Nanobody mutations against a putative gene transfer agent protein from Donghicola

The nanobody covers a largely helical surface of this target, where alanines and larger nonpolar side chains lie among a few polar ones. Nothing here is measured: all structures and binding outcomes are computational predictions.

Target sequence (possibly one domain of the protein): MSYQRAGALQTALFSHLAADSALSALIGDALYDAVPSGTLPETYVMMGEEEAKDAADPLGQDARHDFTLSIVSTAQGFLMAKTVAAAIGQALEIAPVSLTEGRVVWLRFRKAKAQRNSETRQIDLKYRAYLAAN

Starting nanobody: EVQLQASGGGLVQAGGSLRLSCAASRSISGFLIMGWYRQAPGKQRELVASILAYDIKAYPDSVKGRFAISRDNAENTVYLQMNSLKPEDTAVYYCNTYDLDFESFWGQGTQVTVSS

Backbone model:
């Protein structure tokens, strides 16, 4: 469930990750914010749910946004999914994520959860971004 | 646990080249990512090159086309070839890796000084 601020960060993250050459070399254009119709590729990344919370600043225009990026793969073993996870982390580190309004003050990895479903392997990456008004 | 040893720094004139080496204490074929970072005095540490599994490489715009990362799995070593060096490339350079459990390991730094 998202609202105005969730949409802005999700759009910026999508554009940032889609432009990253290392991630594109692994998954091509298989970055989605909604499940596409038809056959899914072997490995893809889904933009997951986002949760916004007020910052510790009591006068604050600032917010903390928690979001999830999910890697799903049918490749044997976790190497492909883990490599995609590493590429995502690097894409977020190598260049700042740009917002159209406001700025990302910092963006930090919080945790990864790996799980195996019957025919797929999934890694959920949880991040936190601190957003400030202009 | 892995130990990383960075070497190859030194003093070089602007326009020159250096090759940095990062030797690992065990096989590097199992790492997800190996990278080079730099930190100039009074500045934040920044990533300047990385190599992932499947030999996928990435560079920030500030060094793209001038720096090249490579690895030699037989020697357990990652290299950073730095060409067309500029005074703003002056920094301590560190190598870093993440293993299959996303644990990070850092080497000691090597000083690179580029004189104009």
């Amino acid at each position: 469930m998202s609202y105005q601020r969730a949409g802005a960060l999700q759009t910026a993250l999508f554009s940032h990750l889609a432009a990253d050459s290392a991630l594109s070399a692994l998954i091509g254009d298989a970055l989605y914010d909604a499940v596409p119709s038809g056959t899914l590729p072997e490995t893809y990344v889904m933009m997951g749910e986002e949760e916004a919370k007020d910052a510790a600043d009591p006068l604050g225009q600032d917010a903390r946004h928690d979001f999830t990026l999910s890697i799903v793969s049918t490749a044997q073993g976790f190497l492909m999914a883990k490599t995609v996870a590493a590429a995502i982390g690097q894409a977020l580190e190598i260049a700042p994520v740009s917002l159209t309004e406001g700025r990302v003050v910092w963006l930090r990895f919080r945790k990864a959860k790996a799980q195996r479903n019957s025919e797929t392997r999934q890694i959920d990456l949880k991040y936190r971004a601190y957003l400030a008004a202009n | 646990e892995v130990q990383l040893q960075a070497s190859g720094g030194g003093l070089v004139q602007a326009g020159g080249s250096l090759r940095l080496s990062c030797a690992a204490s065990r096989s590097i074929s199992g790492f997800l990512i190996m990278g080079w970072y730099r930190q100039a005095p009074g500045k934040q540490r920044e990533l300047v090159a990385s190599i992932l599994a499947y030999d996928i490489k990435a560079y920030p715009d500030s060094v793209k086309g001038r720096f090249a990362i490579s690895r030699d799995n037989a020697e357990n070593t990652v290299y950073l070839q730095m060409n067309s060096l500029k005074p703003e490339d002056t920094a301590v350079y560190y190598c870093n890796t993440y293993d299959l459990d996303f644990e990070s390991f850092w080497g000691q730094g090597t000083q690179v000084t580029v004189s104009s």

Numbering is sequential along each chain, not by an antibody scheme. Mutations are always in the binder, and the starting nanobody is the first running best.

1. Problem: Would I33->F/L52->R be predicted to mature affinity? Solution: No, predicted affinity erodes severely. In the running best, I33 in CDR1 meets target Q90, and L52 in CDR2 rests on target T83 and A87. The variant has no reliable pose. A charged arginine may suit that uncharged patch poorly, but either mutation could be responsible.

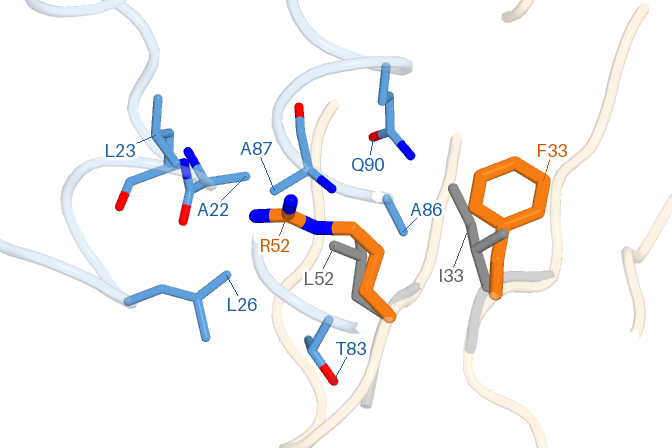
I33->F/L52->R overlaid on the earlier pose near target T83, A87 and Q90, with old side chains gray, new ones orange and target residues blue. Each close-up shows one of several predicted models, with close polar atoms joined by dashes; the text follows the consensus of the predictions, so the two can differ.

2. Problem: Report the expected binding of A53->Q/L100->D relative to the running best. Solution: Likely comparable. In CDR2, Q53 keeps alanine's contact with target T83 and adds L79. In CDR3, D100 only grazes target K82, losing leucine's backbone hydrogen bond. Binder S104 gains a hydrogen bond to target E93, so gains and losses may cancel.

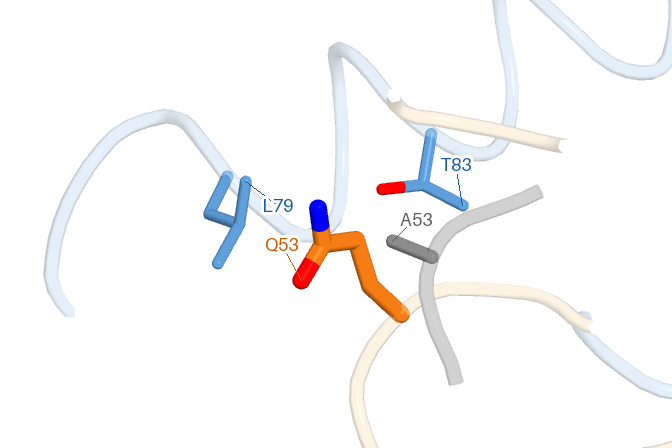
A53->Q with target L79 and T83.

3. Problem: I'm considering ordering Y54->T/Y59->I. Is it predicted to bind better or worse than the running best? Solution: Worse; predicted binding drops. Y54 in CDR2 lies against target L79 and M80, whereas threonine merely brushes T83, which binder A53 stops contacting. Position 59, previously without a steady partner, now skims target I94. Losing the ring's nonpolar cover is a plausible cause, though not isolated.

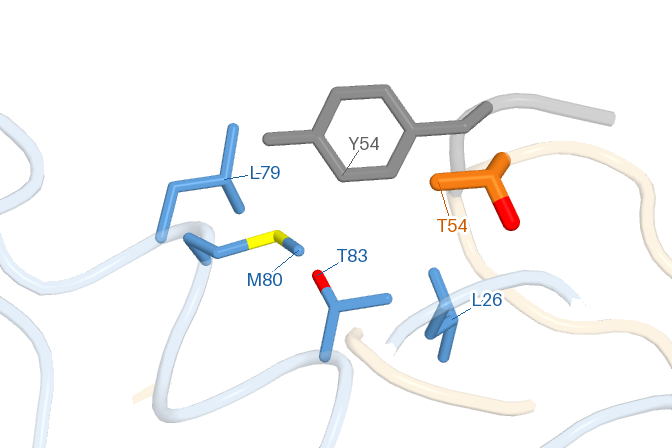
Y54->T with target L79, M80 and T83.

4. Problem: If the running best acquires L32->F/Y54->L, which way would predicted binding move? Solution: Far downward, most likely. L32 in CDR1 sits against target K82 and A86; phenylalanine contacts L79, K82 and T83 instead. L54 retains target L79 but loses M80. Leucine may be unable to replace a broad ring, although the pairing leaves the cause open.

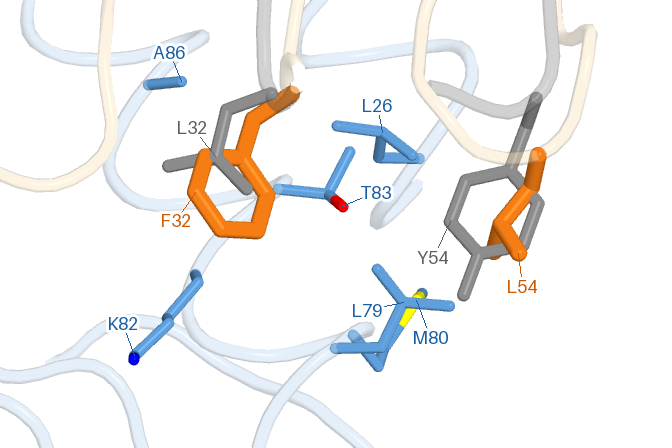
L32->F/Y54->L with target L79, M80, K82, T83 and A86.

5. Problem: Would L32->G count as affinity-maturing in the model? Solution: No, modelled affinity erodes. Glycine gives up leucine's contacts with target K82 and A86 and hardly reaches T83. Binder L100 takes over from F102 against K82, but this apparently cannot replace the missing side chain.

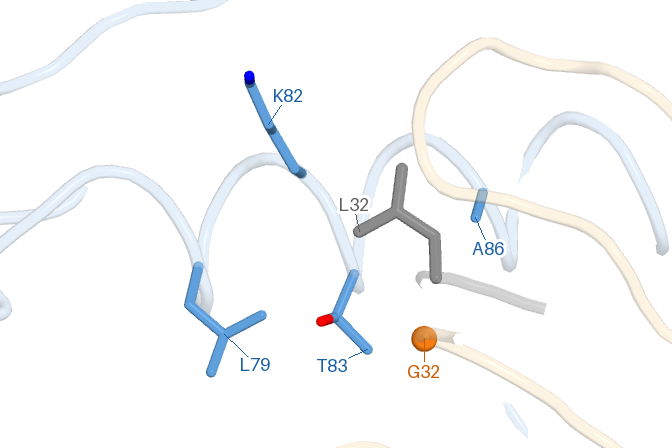
L32->G with target K82, T83 and A86.

6. Problem: Report the expected outcome of Y54->E against the running best. Solution: Likely greatly impaired. The tyrosine covering target L79 and M80 is gone, and no dependable pose emerges. This single mutation shows that the position matters, probably because a carboxylate is a poor partner for those greasy side chains.

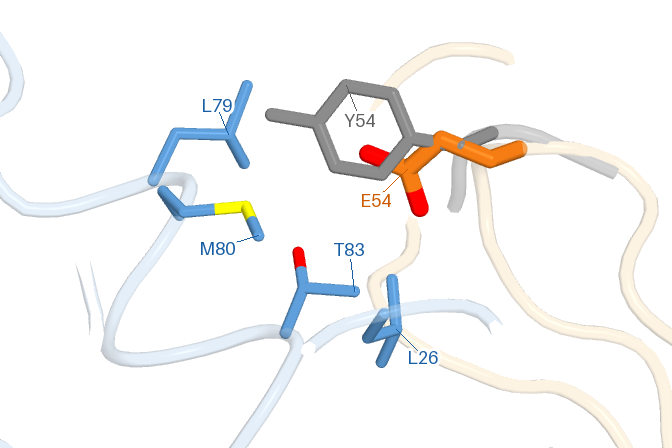
Y54->E with target L79 and M80.

7. Problem: Before I order L52->V/Y59->D, should I expect better or worse binding than the running best? Solution: Much worse; predicted binding falls steeply. The variant cannot be placed with confidence. Valine may be too short for leucine's contacts with target T83 and A87. Y59 has no steady target contact, but aspartate there could still disturb the binder.

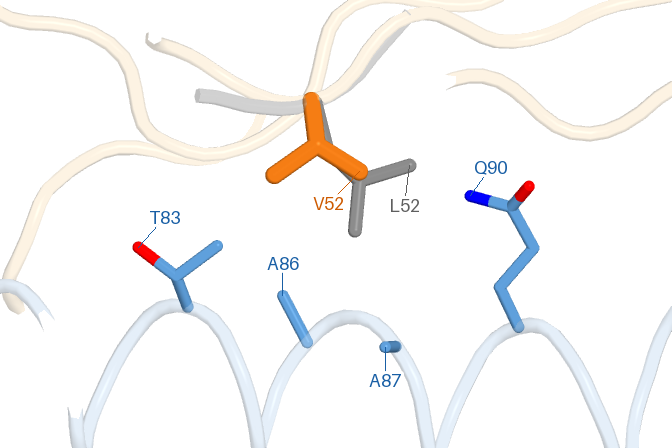
L52->V overlaid on the earlier pose, with target T83 and A87.

8. Problem: Suppose the running best acquires L32->A/I56->N. Where would predicted binding go? Solution: Downward, most likely. A32 only skims target K82, T83 and A86. In CDR2, isoleucine's contacts with target A25 and L26 fade to a light touch with asparagine. Both mutations remove nonpolar surface, and either could contribute.

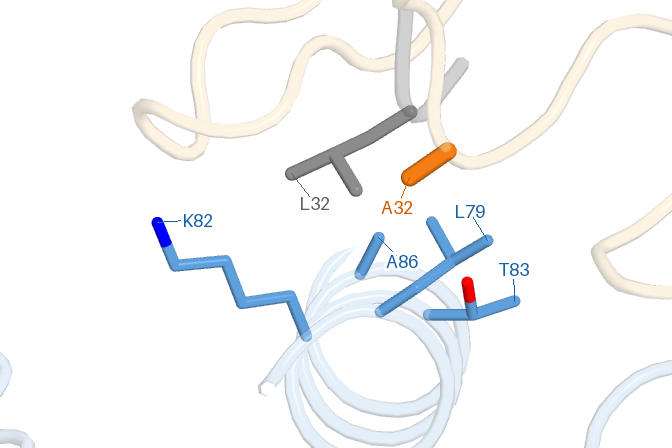
L32->A with target K82, T83 and A86.

9. Problem: Is L52->K a predicted affinity-maturing change? Solution: No, predicted affinity erodes sharply. Leucine's fit against target T83 and A87 gives way to an uncertain pose. Together with the arginine variant, this suggests that the patch cannot accommodate a long, positively charged side chain.

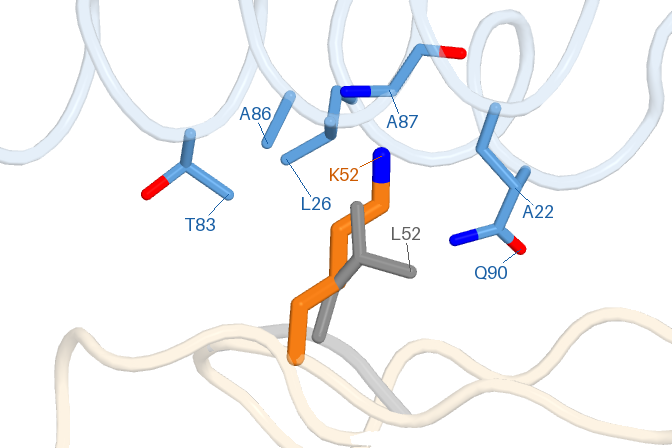
L52->K overlaid on the earlier pose, with target L26, T83 and A87.

10. Problem: Report the expected binding of S50->H/Y54->S relative to the running best. Solution: Likely badly impaired. Originally S50 in CDR2 grazes target Q90 and Y54 covers L79 and M80; the variant yields no trustworthy pose. Losing the ring fits the earlier results at 54, though the bulkier histidine may also interfere.

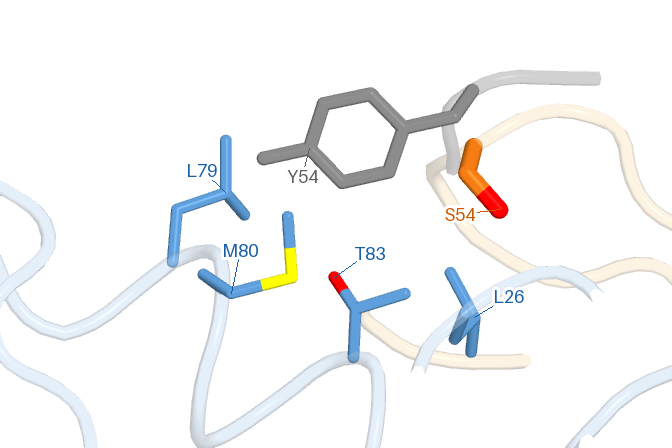
Y54->S with target L79 and M80.

11. Problem: I might order F102->M. Is its predicted binding better or worse than the running best's? Solution: Neither; it is predicted to be about the same. F102 in CDR3 leans on target K82 and A85, while methionine settles against A85 and A86. Binder S104 also hydrogen-bonds to target E93. An aromatic ring seems unnecessary on this alanine surface.

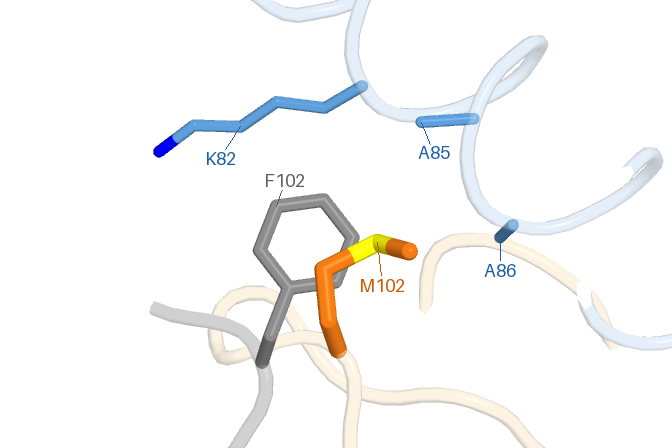
F102->M with target K82, A85 and A86.

12. Problem: If the running best takes on L32->Y/L52->F, which direction would modelled binding move? Solution: Downward, most likely. Y32 keeps target K82 but trades A86 for L79 and T83. F52 keeps target T83 and A87 and adds A22 and L26. The added contacts do not explain the decline; the rings may fit awkwardly together.

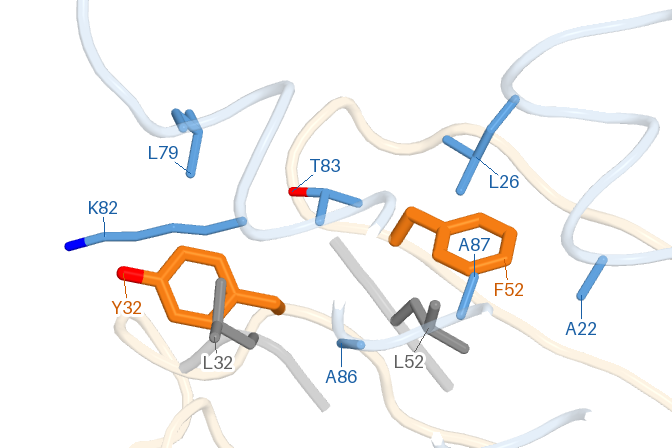
L32->Y/L52->F with target A22, L26, L79, K82, T83 and A87.

13. Problem: Would L32->F/F102->R be expected to mature affinity? Solution: No, predicted affinity stays flat. F32 again swaps target A86 for L79 and T83. R102 leaves target K82 and A85 to lie against F109 and hydrogen-bond to Y127. Phenylalanine at 32 is tolerable in this pairing, which points toward Y54->L as the problem in variant 4, unless arginine compensates here.

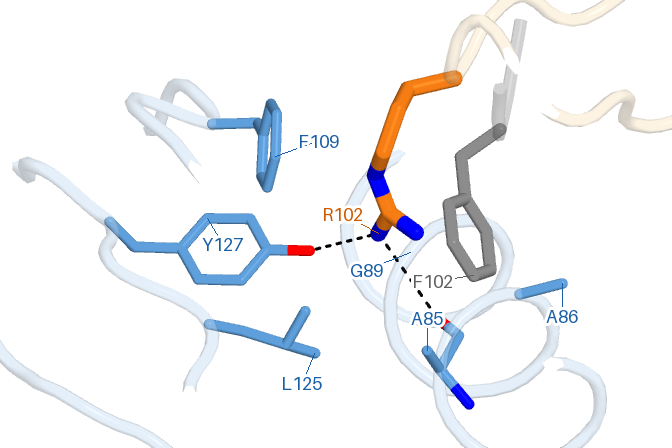
F102->R with the old binder overlaid on the new pose, near target A85, F109 and Y127.

14. Problem: Report the expected outcome of A53->D against the running best. Solution: Likely severely impaired. Alanine rests on target T83, whereas the aspartate variant finds no convincing pose. Since the larger glutamine is accepted in variant 2, charge beside target L79 is a likelier cause than size.

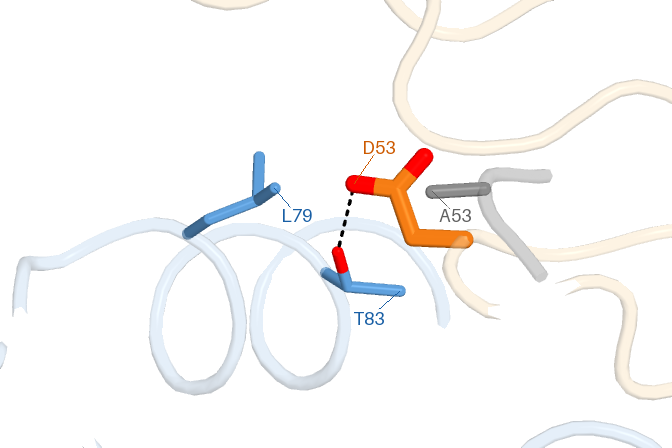
A53->D with target L79 and T83.

15. Problem: I'm weighing an order for F102->L/E103->R. Is it predicted to bind better or worse than the running best? Solution: Better; predicted binding improves, and this becomes the running best. L102 shifts from target K82 and A85 to A85 and A86. Position 103 in CDR3 has no steady contact before or after. Binder Y98 gains a hydrogen bond to the backbone of target G89, and S104 gains one to E93, while I56 loses target A25. Methionine makes similar contacts at 102 without benefit, so the charge reversal may contribute, but neither mutation is isolated.

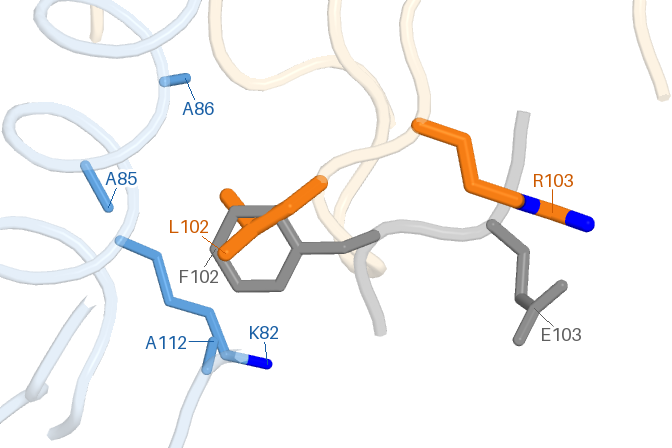
F102->L/E103->R with target K82, A85 and A86.

16. Problem: If the new running best acquires L32->N, where would predicted binding go? Solution: Steeply downward, most likely. Leucine's contacts with target K82 and A86 vanish, and asparagine finds no steady partner. As with glycine and alanine, the position seems to need nonpolar bulk, presumably for A86 and the hydrocarbon stem of K82.

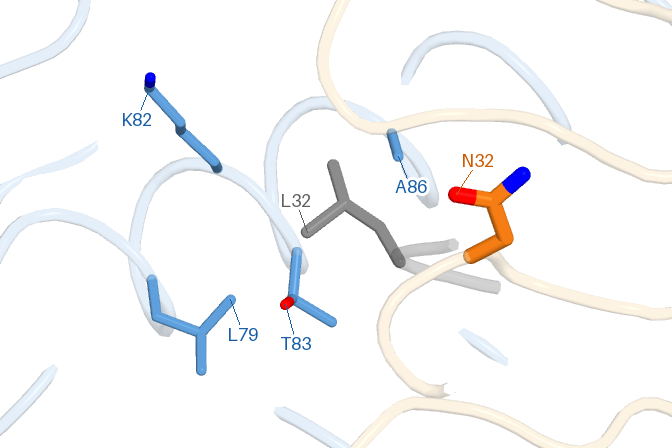
L32->N with target K82 and A86.

17. Problem: Would Y98->V be considered affinity-maturing in the model? Solution: Yes, it matures predicted affinity and becomes the running best. In CDR3, Y98 lies against target A86, G89 and Q90, hydrogen-bonding to E93 and the backbone of G89 and Q90. Valine keeps only the contacts with A86 and Q90, while binder S104 gains a hydrogen bond to Q90. The smaller side chain may let the loop seat more comfortably, outweighing the lost bonds.

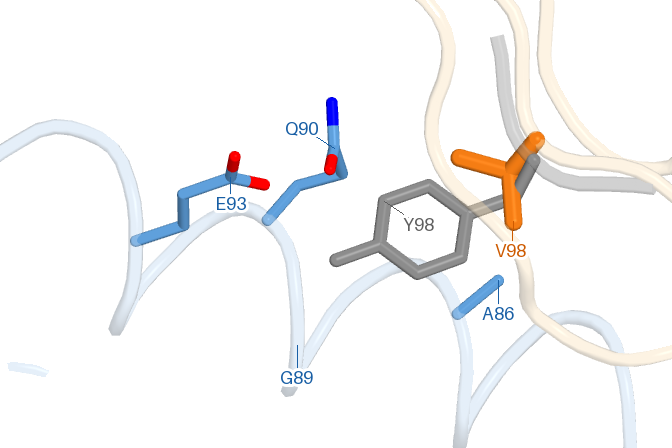
Y98->V with target A86, G89, Q90 and E93.

18. Problem: Report the expected binding of A53->I relative to the running best. Solution: Likely comparable, so the mutation is not kept. Isoleucine retains alanine's contacts with target L79 and T83 and adds M80, but binder Y54 loses L79. The neighbors may simply be sharing out the same nonpolar patch.

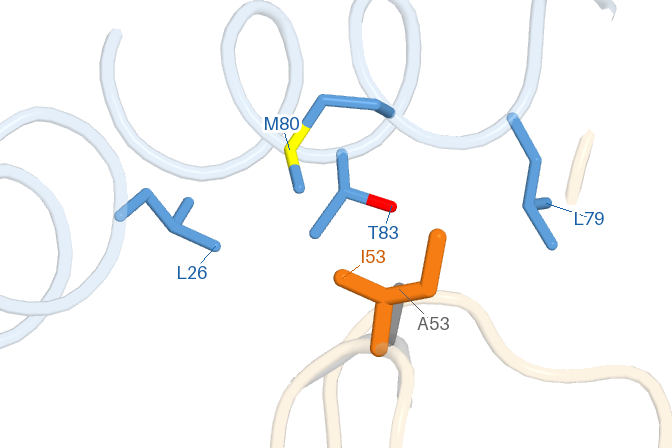
A53->I with target L79, M80 and T83.

The overall best is variant 17, carrying Y98->V/F102->L/E103->R. Its predicted binding is far better than the starting nanobody's, and its interface is modelled with confidence.

Final nanobody: EVQLQASGGGLVQAGGSLRLSCAASRSISGFLIMGWYRQAPGKQRELVASILAYDIKAYPDSVKGRFAISRDNAENTVYLQMNSLKPEDTAVYYCNTVDLDLRSFWGQGTQVTVSS

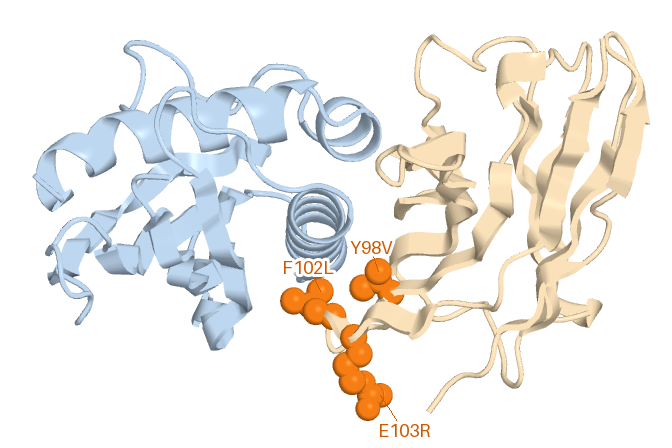
The whole final complex, with the target pale blue, the binder pale orange and side chains that differ from the start as orange spheres.

For this target, the predictions favor nonpolar cover of the helical face. Keep binder L32 against target K82 and A86, Y54 over L79 and M80, and L52, which in the final model meets A22 and L26. Binder position 53 accepts uncharged side chains of varied size. In CDR3, the favored combination is a compact valine at 98 against target A86 and Q90, leucine at 102 against A85 and A86, and arginine at 103. Polar partners belong at target Q90 and E93, where binder Y37, N96, S104 and W106 supply hydrogen bonds, although only the mutated positions have been probed directly.

The predictions argue against small or polar residues at binder position 32, positive charge at 52, negative charge at 53, and giving up the tyrosine at 54. Extra contacts alone do not guarantee better predicted binding.